# Mutating a nanobody against an Asp23/Gls24 family protein

The starting design was a 114-residue nanobody set against a loop and neighboring strands of its target, an Asp23/Gls24 family envelope stress response protein from Actinomycetes. All structures and binding effects described here were computed, and none was measured.

Target sequence: MDAASQELTAARIAEIVSRVPGVAALDGGMFGEVATYLPHERILGVRLRDDGSVDVHVTAYRGVPLPQLAARIRRALAENVRIDVTIADIVEPG

Starting nanobody: QVQLVETGGGLVQPGGSLRLSCTASGFTFSRNYMTWYRQAPGKQRELVAVIKPLSGKANYTDSVRGRFTISRDNTKNMVYLQMNSLKPEDTAVYYCNVMSQNSWGQGTQVTVSS

This is the structural model for those sequences.
Amino acid sequence: MDAASQELTAARIAEIVSRVPGVAALDGGMFGEVATYLPHERILGVRLRDDGSVDVHVTAYRGVPLPQLAARIRRALAENVRIDVTIADIVEPG
Amino acid sequence: QVQLVETGGGLVQPGGSLRLSCTASGFTFSRNYMTWYRQAPGKQRELVAVIKPLSGKANYTDSVRGRFTISRDNTKNMVYLQMNSLKPEDTAVYYCNVMSQNSWGQGTQVTVSS
Repeated sequence: MDAASQELTAARIAEIVSRVPGVAALDGGMFGEVATYLPHERILGVRLRDDGSVDVHVTAYRGVPLPQLAARIRRALAENVRIDVTIADIVEPG
Repeated sequence: QVQLVETGGGLVQPGGSLRLSCTASGFTFSRNYMTWYRQAPGKQRELVAVIKPLSGKANYTDSVRGRFTISRDNTKNMVYLQMNSLKPEDTAVYYCNVMSQNSWGQGTQVTVSS
């Protein structure tokens, strides 16, 4: 997969995930190491693995049971590939 | 357009303290990781500290852990680096950066010398 295709796929995943109720933000880890790396930016919280699976890390709002949030994210992405969801951080709602 | 302006550098004796400030604009500050890097003469730029946007959790490179504290003020779009117990090896130009972008300001010089 070339850089342009990775950007379109990772950016679309990040956009969809950011709109899922209960997701506060994509989460790049403590050093931004969870990301899709592009020539001029990085898309935090999304990794596209060589086997076709997708790794998504998020910061969640407190209050949604975490298994339920993970299920919301998987449903929103509607992918035929394995989607790994990690809730990396929790914050209080507004 | 991303703009980053670092201030607060100066000359300080070993064991002293400085507080660096960074004013940021041109992006959604409250949703972005903010970082401090430093570059000593003849060395590669290195990460010093990082702070997450929402939780405010921070991490540090080993050489500054326990001495430096990164913080942010989302209402003012500012990032700070409190530097305590300064050592000559901390001498460098310090830059703030937004992690998702490859944009750099002019930096601020920190010189630790007797």

Numbering runs sequentially along each chain, and residues belong to the nanobody unless marked as the target's.

Tyr33 in CDR1 hydrogen-bonded to target Asp27 and the backbone of target Gly28 and Gly29. Framework Leu47, CDR2 residues Val50 and Asn59, and Met99 in CDR3 gathered around target Phe31. Also in CDR2, Lys52 formed salt bridges with target Asp27 and Asp89, while Ser55 and Lys57 engaged the latter. Each variant was built on, and compared with, the best design so far, called the template.

## Tyrosine 33 to lysine, serine 100 to histidine

With Lys33 and His100, the predicted association deteriorated sharply. The variant could not be placed reliably. Ser100 in CDR3 had only grazed the target, so losing the ring and hydrogen bonds of Tyr33 was the likelier cause.

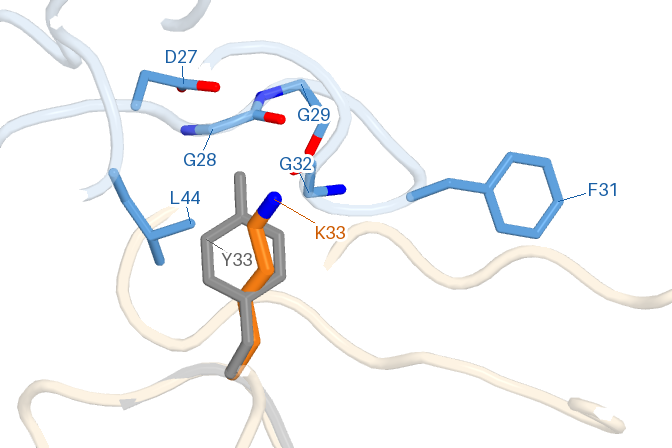
Tyrosine 33 to lysine, overlaid on the earlier pose near target Asp27, Gly28 and Gly29, with the old side chain gray, the new one orange and target residues blue. Throughout, dashed lines are the polar contacts of just the one model drawn; the text counts only contacts that most of the models share.

## Asparagine 59 to tryptophan

For the binder carrying Trp59, the computed association was favored over the template's. Like asparagine, tryptophan lay against target Met30 and Phe31, but its broad ring probably covered these hydrophobic side chains better. Tyr33 gained packing against both and Val50 against the methionine, although Tyr33 lost its bond to target Asp27 and Met99 lost some packing. This variant became the template.

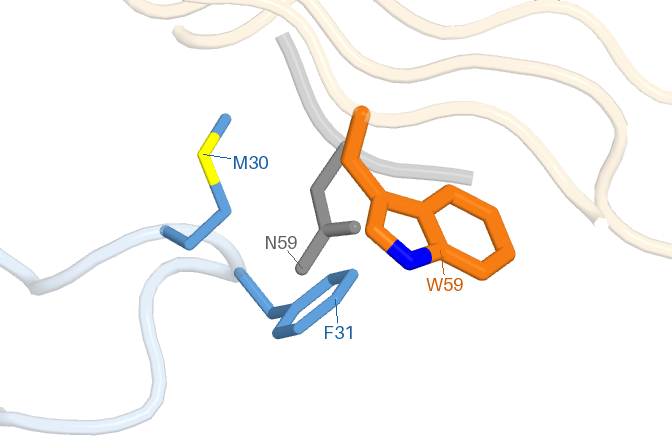
Asparagine 59 to tryptophan, with target Met30 and Phe31.

## Tryptophan 59 to asparagine, glutamine 101 to asparagine

With Asn59 and Asn101, the binder was expected to bind less tightly. Neither residue at CDR3 position 101 made a lasting contact. The added packing by Tyr33 and Val50 disappeared, suggesting that tryptophan had supported its neighbors.

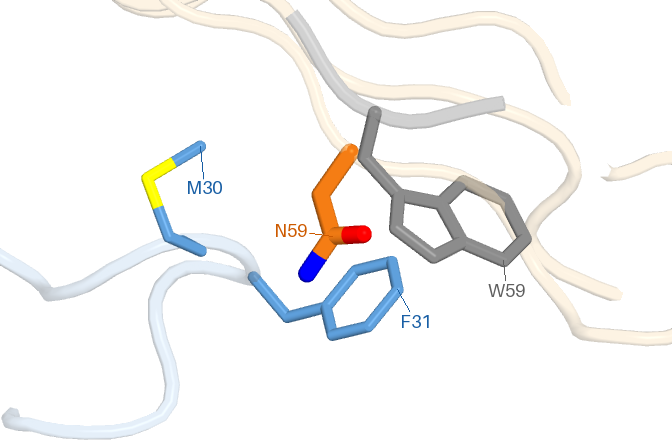
Tryptophan 59 to asparagine, with target Met30 and Phe31.

## Valine 50 to serine, serine 100 to tyrosine

With Ser50 and Tyr100 in place, predicted binding was weaker than the template's. Tyr100 reached target Phe31, Gly32 and Arg42 and added a backbone hydrogen bond. However, the small, polar Ser50 hardly met target Met30 and Phe31, and Leu47 lost the phenylalanine too. Loosening this hydrophobic cluster may have outweighed the new contacts.

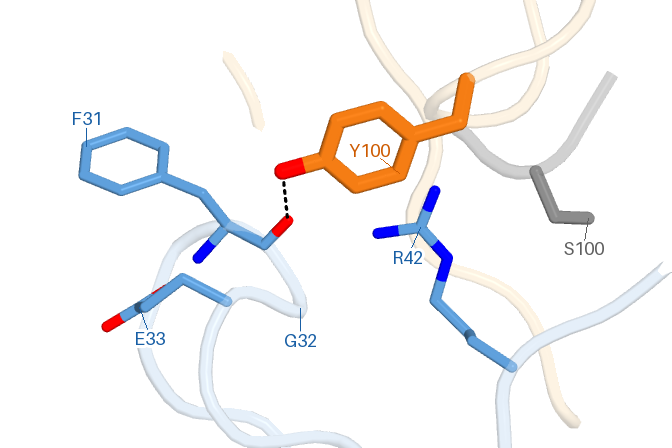
Serine 100 to tyrosine near target Phe31, Gly32 and Arg42, with the old binder overlaid on the new pose.

## Leucine 54 to tryptophan, tryptophan 59 to phenylalanine

The computed verdict on Trp54 with Phe59 was much worse. No dependable pose emerged. Tryptophan might have crowded the spot where Leu54 in CDR2 met target Ala24, or phenylalanine might have covered less of the hydrophobic patch.

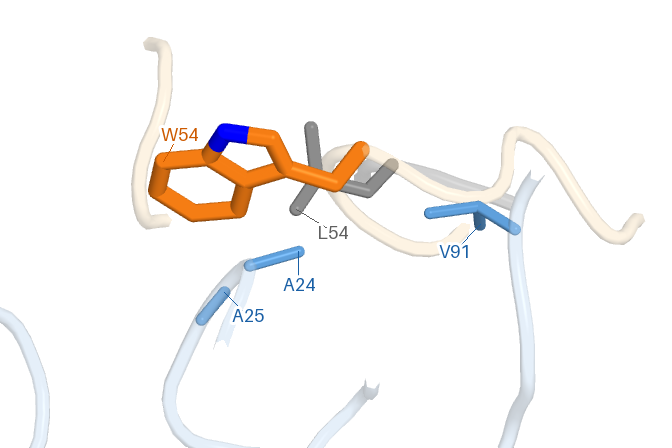
Leucine 54 to tryptophan, with target Ala24, Ala25 and Val91.

## Alanine 58 to leucine, serine 100 to tryptophan

Leu58 and Trp100 together raised the predicted affinity. Position 58 in CDR2 only brushed target Met30 before and after. Trp100 packed against target Phe31, Gly32 and Arg42, where serine had scarcely reached. The large ring was the plausible contributor, though it was not tested alone. Both mutations entered the template.

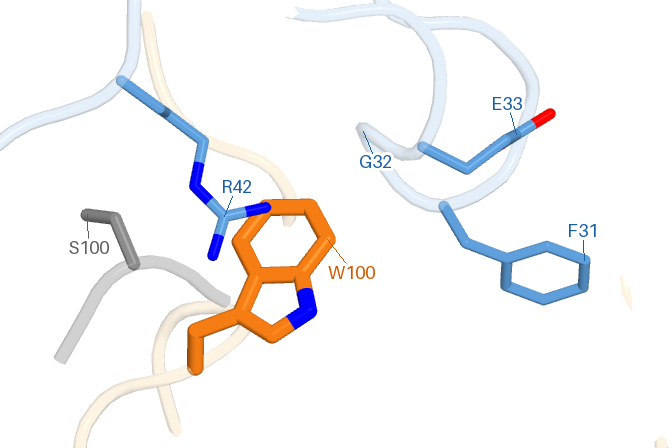
Serine 100 to tryptophan near target Phe31, Gly32 and Arg42, with the old binder overlaid on the new pose.

## Serine 55 to lysine

With Lys55, the modelled association deteriorated greatly. Serine had hydrogen-bonded to target Asp89, whereas lysine, despite its complementary charge, merely grazed target Val91. Lys57 traded its salt bridge to the aspartate for a backbone hydrogen bond. A long side chain apparently fitted this part of CDR2 poorly.

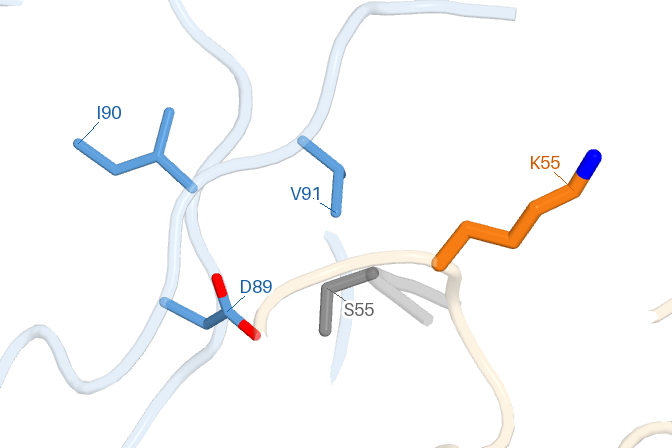
Serine 55 to lysine, with target Asp89 and Val91.

## Valine 50 to alanine, leucine 58 to asparagine

The variant carrying Ala50 and Asn58 was strongly disfavored in the prediction. Position 58 stayed peripheral, but Ala50 lost valine's packing against target Met30 and Phe31, and Tyr33 lost target Phe31 and Gly32. Shrinking position 50 again seemed to loosen the cluster.

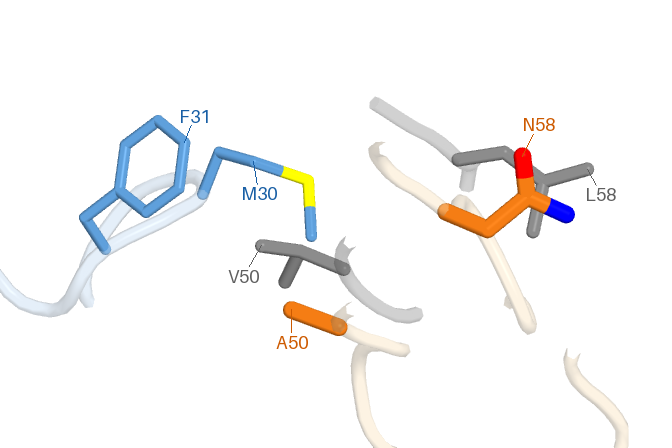
Valine 50 to alanine and leucine 58 to asparagine, with target Met30 and Phe31.

## Valine 50 to glutamine, lysine 57 to tryptophan

With Gln50 and Trp57, the binder was expected to bind far less tightly. Its position on the target was uncertain. Glutamine brought a polar group into the hydrophobic cluster, and tryptophan removed the charge paired with target Asp89. Either could have been responsible.

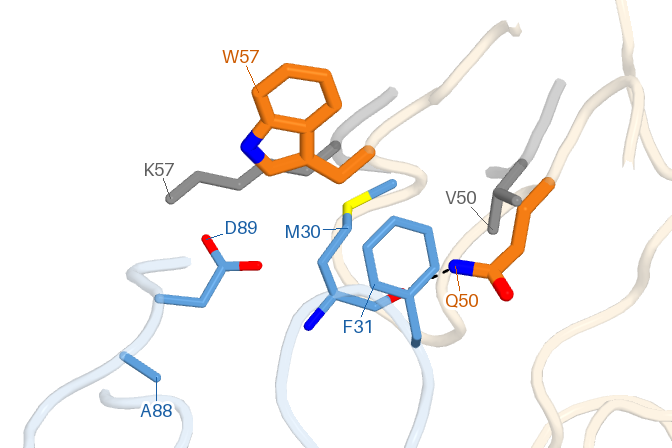
Valine 50 to glutamine and lysine 57 to tryptophan, with target Met30, Phe31 and Asp89.

## Lysine 52 to arginine, leucine 58 to valine

With Arg52 and Val58 in place, predicted binding was much weaker. Arginine kept the salt bridges to target Asp27 and Asp89 and added a hydrogen bond to the backbone of target Gly29, while position 58 remained marginal. The contacts did not explain the loss.

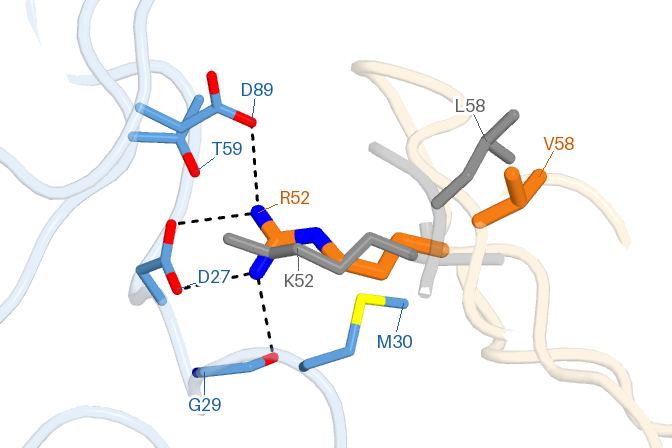
Lysine 52 to arginine and leucine 58 to valine, with target Asp27, Gly29, Met30 and Asp89.

## Glutamine 101 to asparagine

In a word, the predicted effect of Asn101 was neutral. Neither amide made steady contact with the target, and the template kept glutamine. This suggested that the earlier setback with Asn59 and Asn101 had come from losing tryptophan.

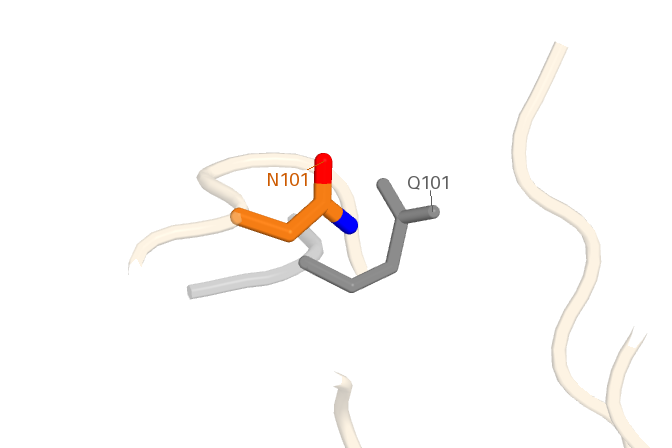
Glutamine 101 to asparagine, with no target residue close enough to draw.

## Tyrosine 33 to asparagine, leucine 54 to glutamate

Asn33 and Glu54 lowered the computed affinity steeply. Asparagine hydrogen-bonded to the target backbone but lost tyrosine's packing along target Gly29 to Gly32, hinting that hydrogen bonds could not replace the ring. Glu54 rested against target Ala24, though its charge may also have been costly near the target's aspartates.

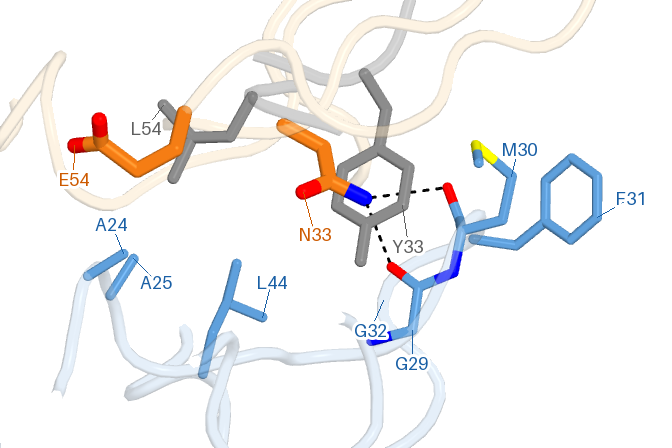
Tyrosine 33 to asparagine and leucine 54 to glutamate, with target Ala24 and Gly29 to Gly32.

## Leucine 54 to isoleucine, leucine 58 to lysine

With Ile54 and Lys58, the predicted association held. Isoleucine, similar to leucine in size and hydrophobicity, settled against target Ala25, and lysine only skimmed target Met30. Both positions seemed to allow some latitude, and the template was unchanged.

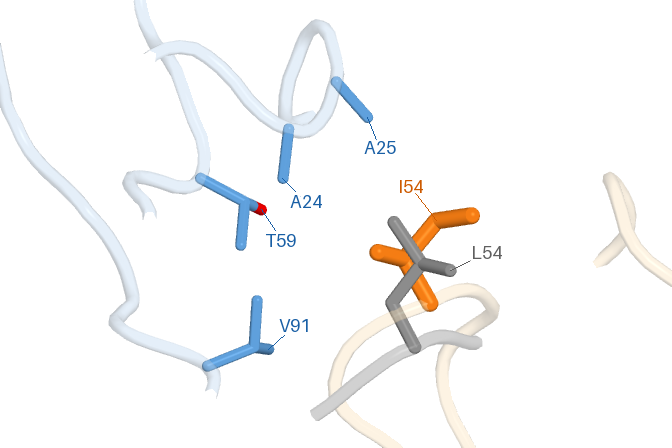
Leucine 54 to isoleucine, with target Ala24, Ala25 and Val91.

## Serine 55 to glycine, glutamine 101 to asparagine

For the binder carrying Gly55 and Asn101, the modelled association was favored over the template's. Asn101 still made no steady contact and had been neutral alone, which pointed to glycine. Position 55 lost its hydrogen bond to target Asp89, and Lys57 exchanged its salt bridge for backbone hydrogen bonds involving target Ala88 and Asp89.

The Lys55 variant had lost the same two interactions, so their loss alone could not explain either outcome. Glycine's small size and flexibility perhaps let CDR2 settle against the target. Both mutations were carried forward.

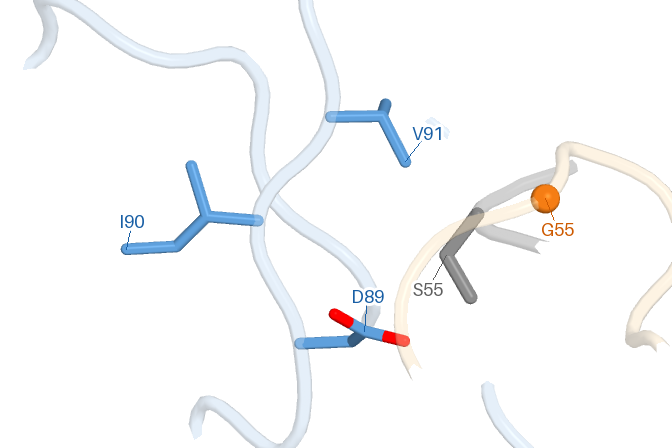
Serine 55 to glycine, with target Asp89 and Val91.

## Glycine 55 to valine, glycine 56 to arginine

With Val55 and Arg56, the binder was expected to bind much less tightly. No convincing pose was found. Both glycines had lain close to target Asp89, and bulky replacements may have crowded or distorted the loop.

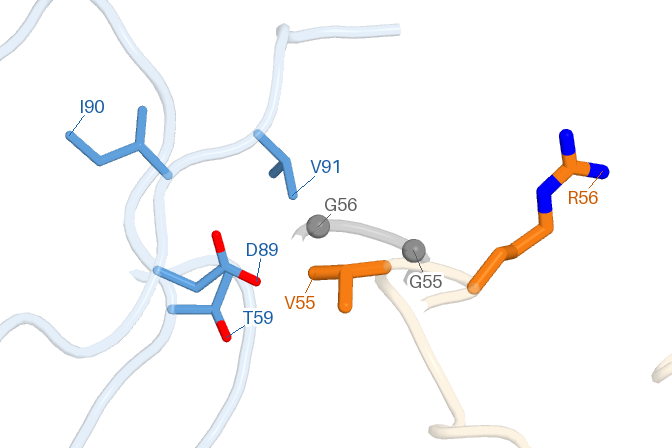
Glycine 55 to valine and glycine 56 to arginine, with target Asp89 and Val91.

## Glycine 56 to asparagine

With Asn56 in place, predicted binding was far weaker. Asparagine gained a hydrogen bond to target Asp89 and packing against target Val91, and Tyr33 and Leu54 also gained contacts. Yet Lys57 lost its backbone hydrogen bonds, and Trp100 lost target Gly32. The added side chain probably shifted the loop out of a better fit.

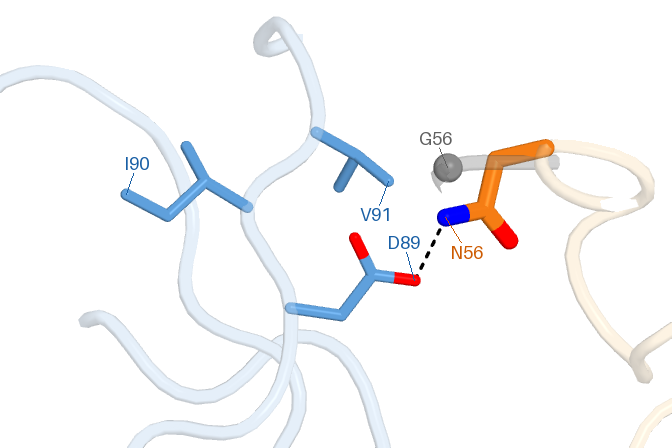
Glycine 56 to asparagine, with target Asp89 and Val91.

## Tyrosine 33 to phenylalanine, glycine 56 to serine

The computed verdict on Phe33 with Ser56 was much worse. The complex could not be modelled with confidence. Phenylalanine lacked the hydroxyl available to bond with the backbone of target Gly28 and Gly29, but serine also replaced a sensitive glycine, so the cause remained ambiguous.

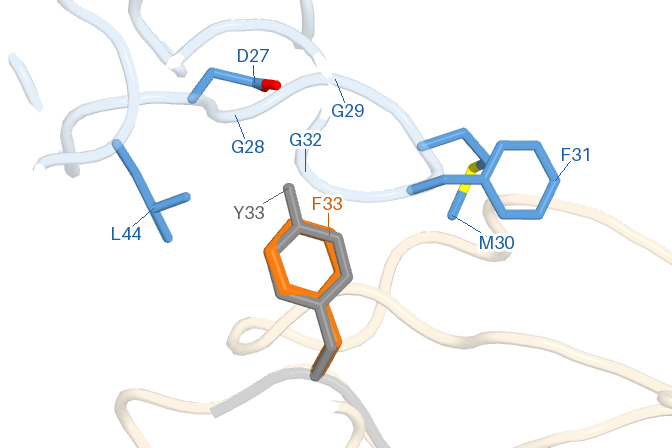
Tyrosine 33 to phenylalanine, overlaid on the earlier pose near target Gly28, Gly29, Met30 and Leu44.

## Tryptophan 59 to asparagine, methionine 99 to asparagine

Asn59 and Asn99 greatly lowered the predicted affinity. No reliable pose remained. Two hydrophobic partners of target Phe31 had become small and polar, probably leaving it poorly covered, though the share due to position 99 was unknown.

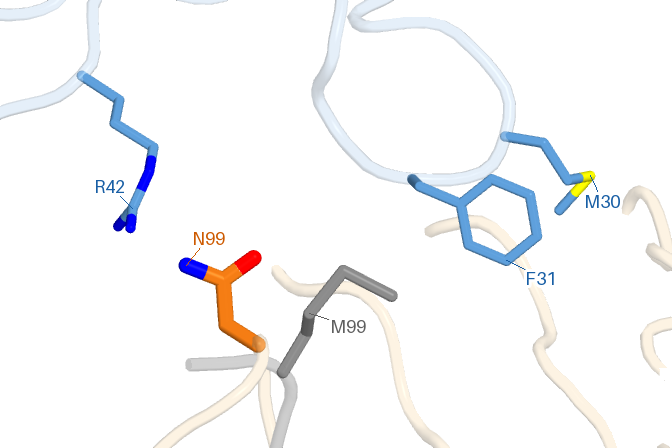
Methionine 99 to asparagine, overlaid on the earlier pose near target Met30, Phe31 and Arg42.

## What the predictions favored

The best design carried Gly55, Leu58, Trp59, Trp100 and Asn101. It was predicted to bind far better than the starting nanobody, with moderate confidence in its interface.

Final nanobody: QVQLVETGGGLVQPGGSLRLSCTASGFTFSRNYMTWYRQAPGKQRELVAVIKPLGGKLWYTDSVRGRFTISRDNTKNMVYLQMNSLKPEDTAVYYCNVMWNNSWGQGTQVTVSS

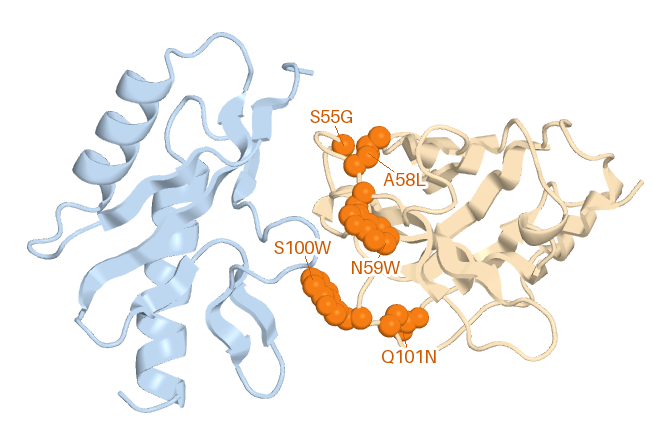
The final complex, with the target pale blue, the binder pale orange and side chains that differ from the start as orange spheres.

The predictions favored hydrophobic cover for target Met30 and Phe31, supplied by Leu47, Val50, Trp59 and Met99, with the clearest evidence for tryptophan at 59. Tyr33 offered both a ring and hydrogen bonds to the target's glycine-rich loop, and Trp100 extended the contact to target Gly32 and Arg42. Lys52 paired with target Asp27 and Asp89, while glycines at 55 and 56 appeared to let Lys57 form backbone hydrogen bonds nearby. Position 54 accepted leucine or isoleucine, and positions 58 and 101 contributed little direct contact.

The models disfavored bulk at 55 and any side chain tried at 56. Variants that replaced Tyr33, made position 50 smaller or polar, or put arginine at 52 also fared poorly, although each carried a second mutation. Extra hydrogen bonds were no guarantee of better predicted binding, and the favored designs kept the hydrophobic cluster filled and the tip of CDR2 small.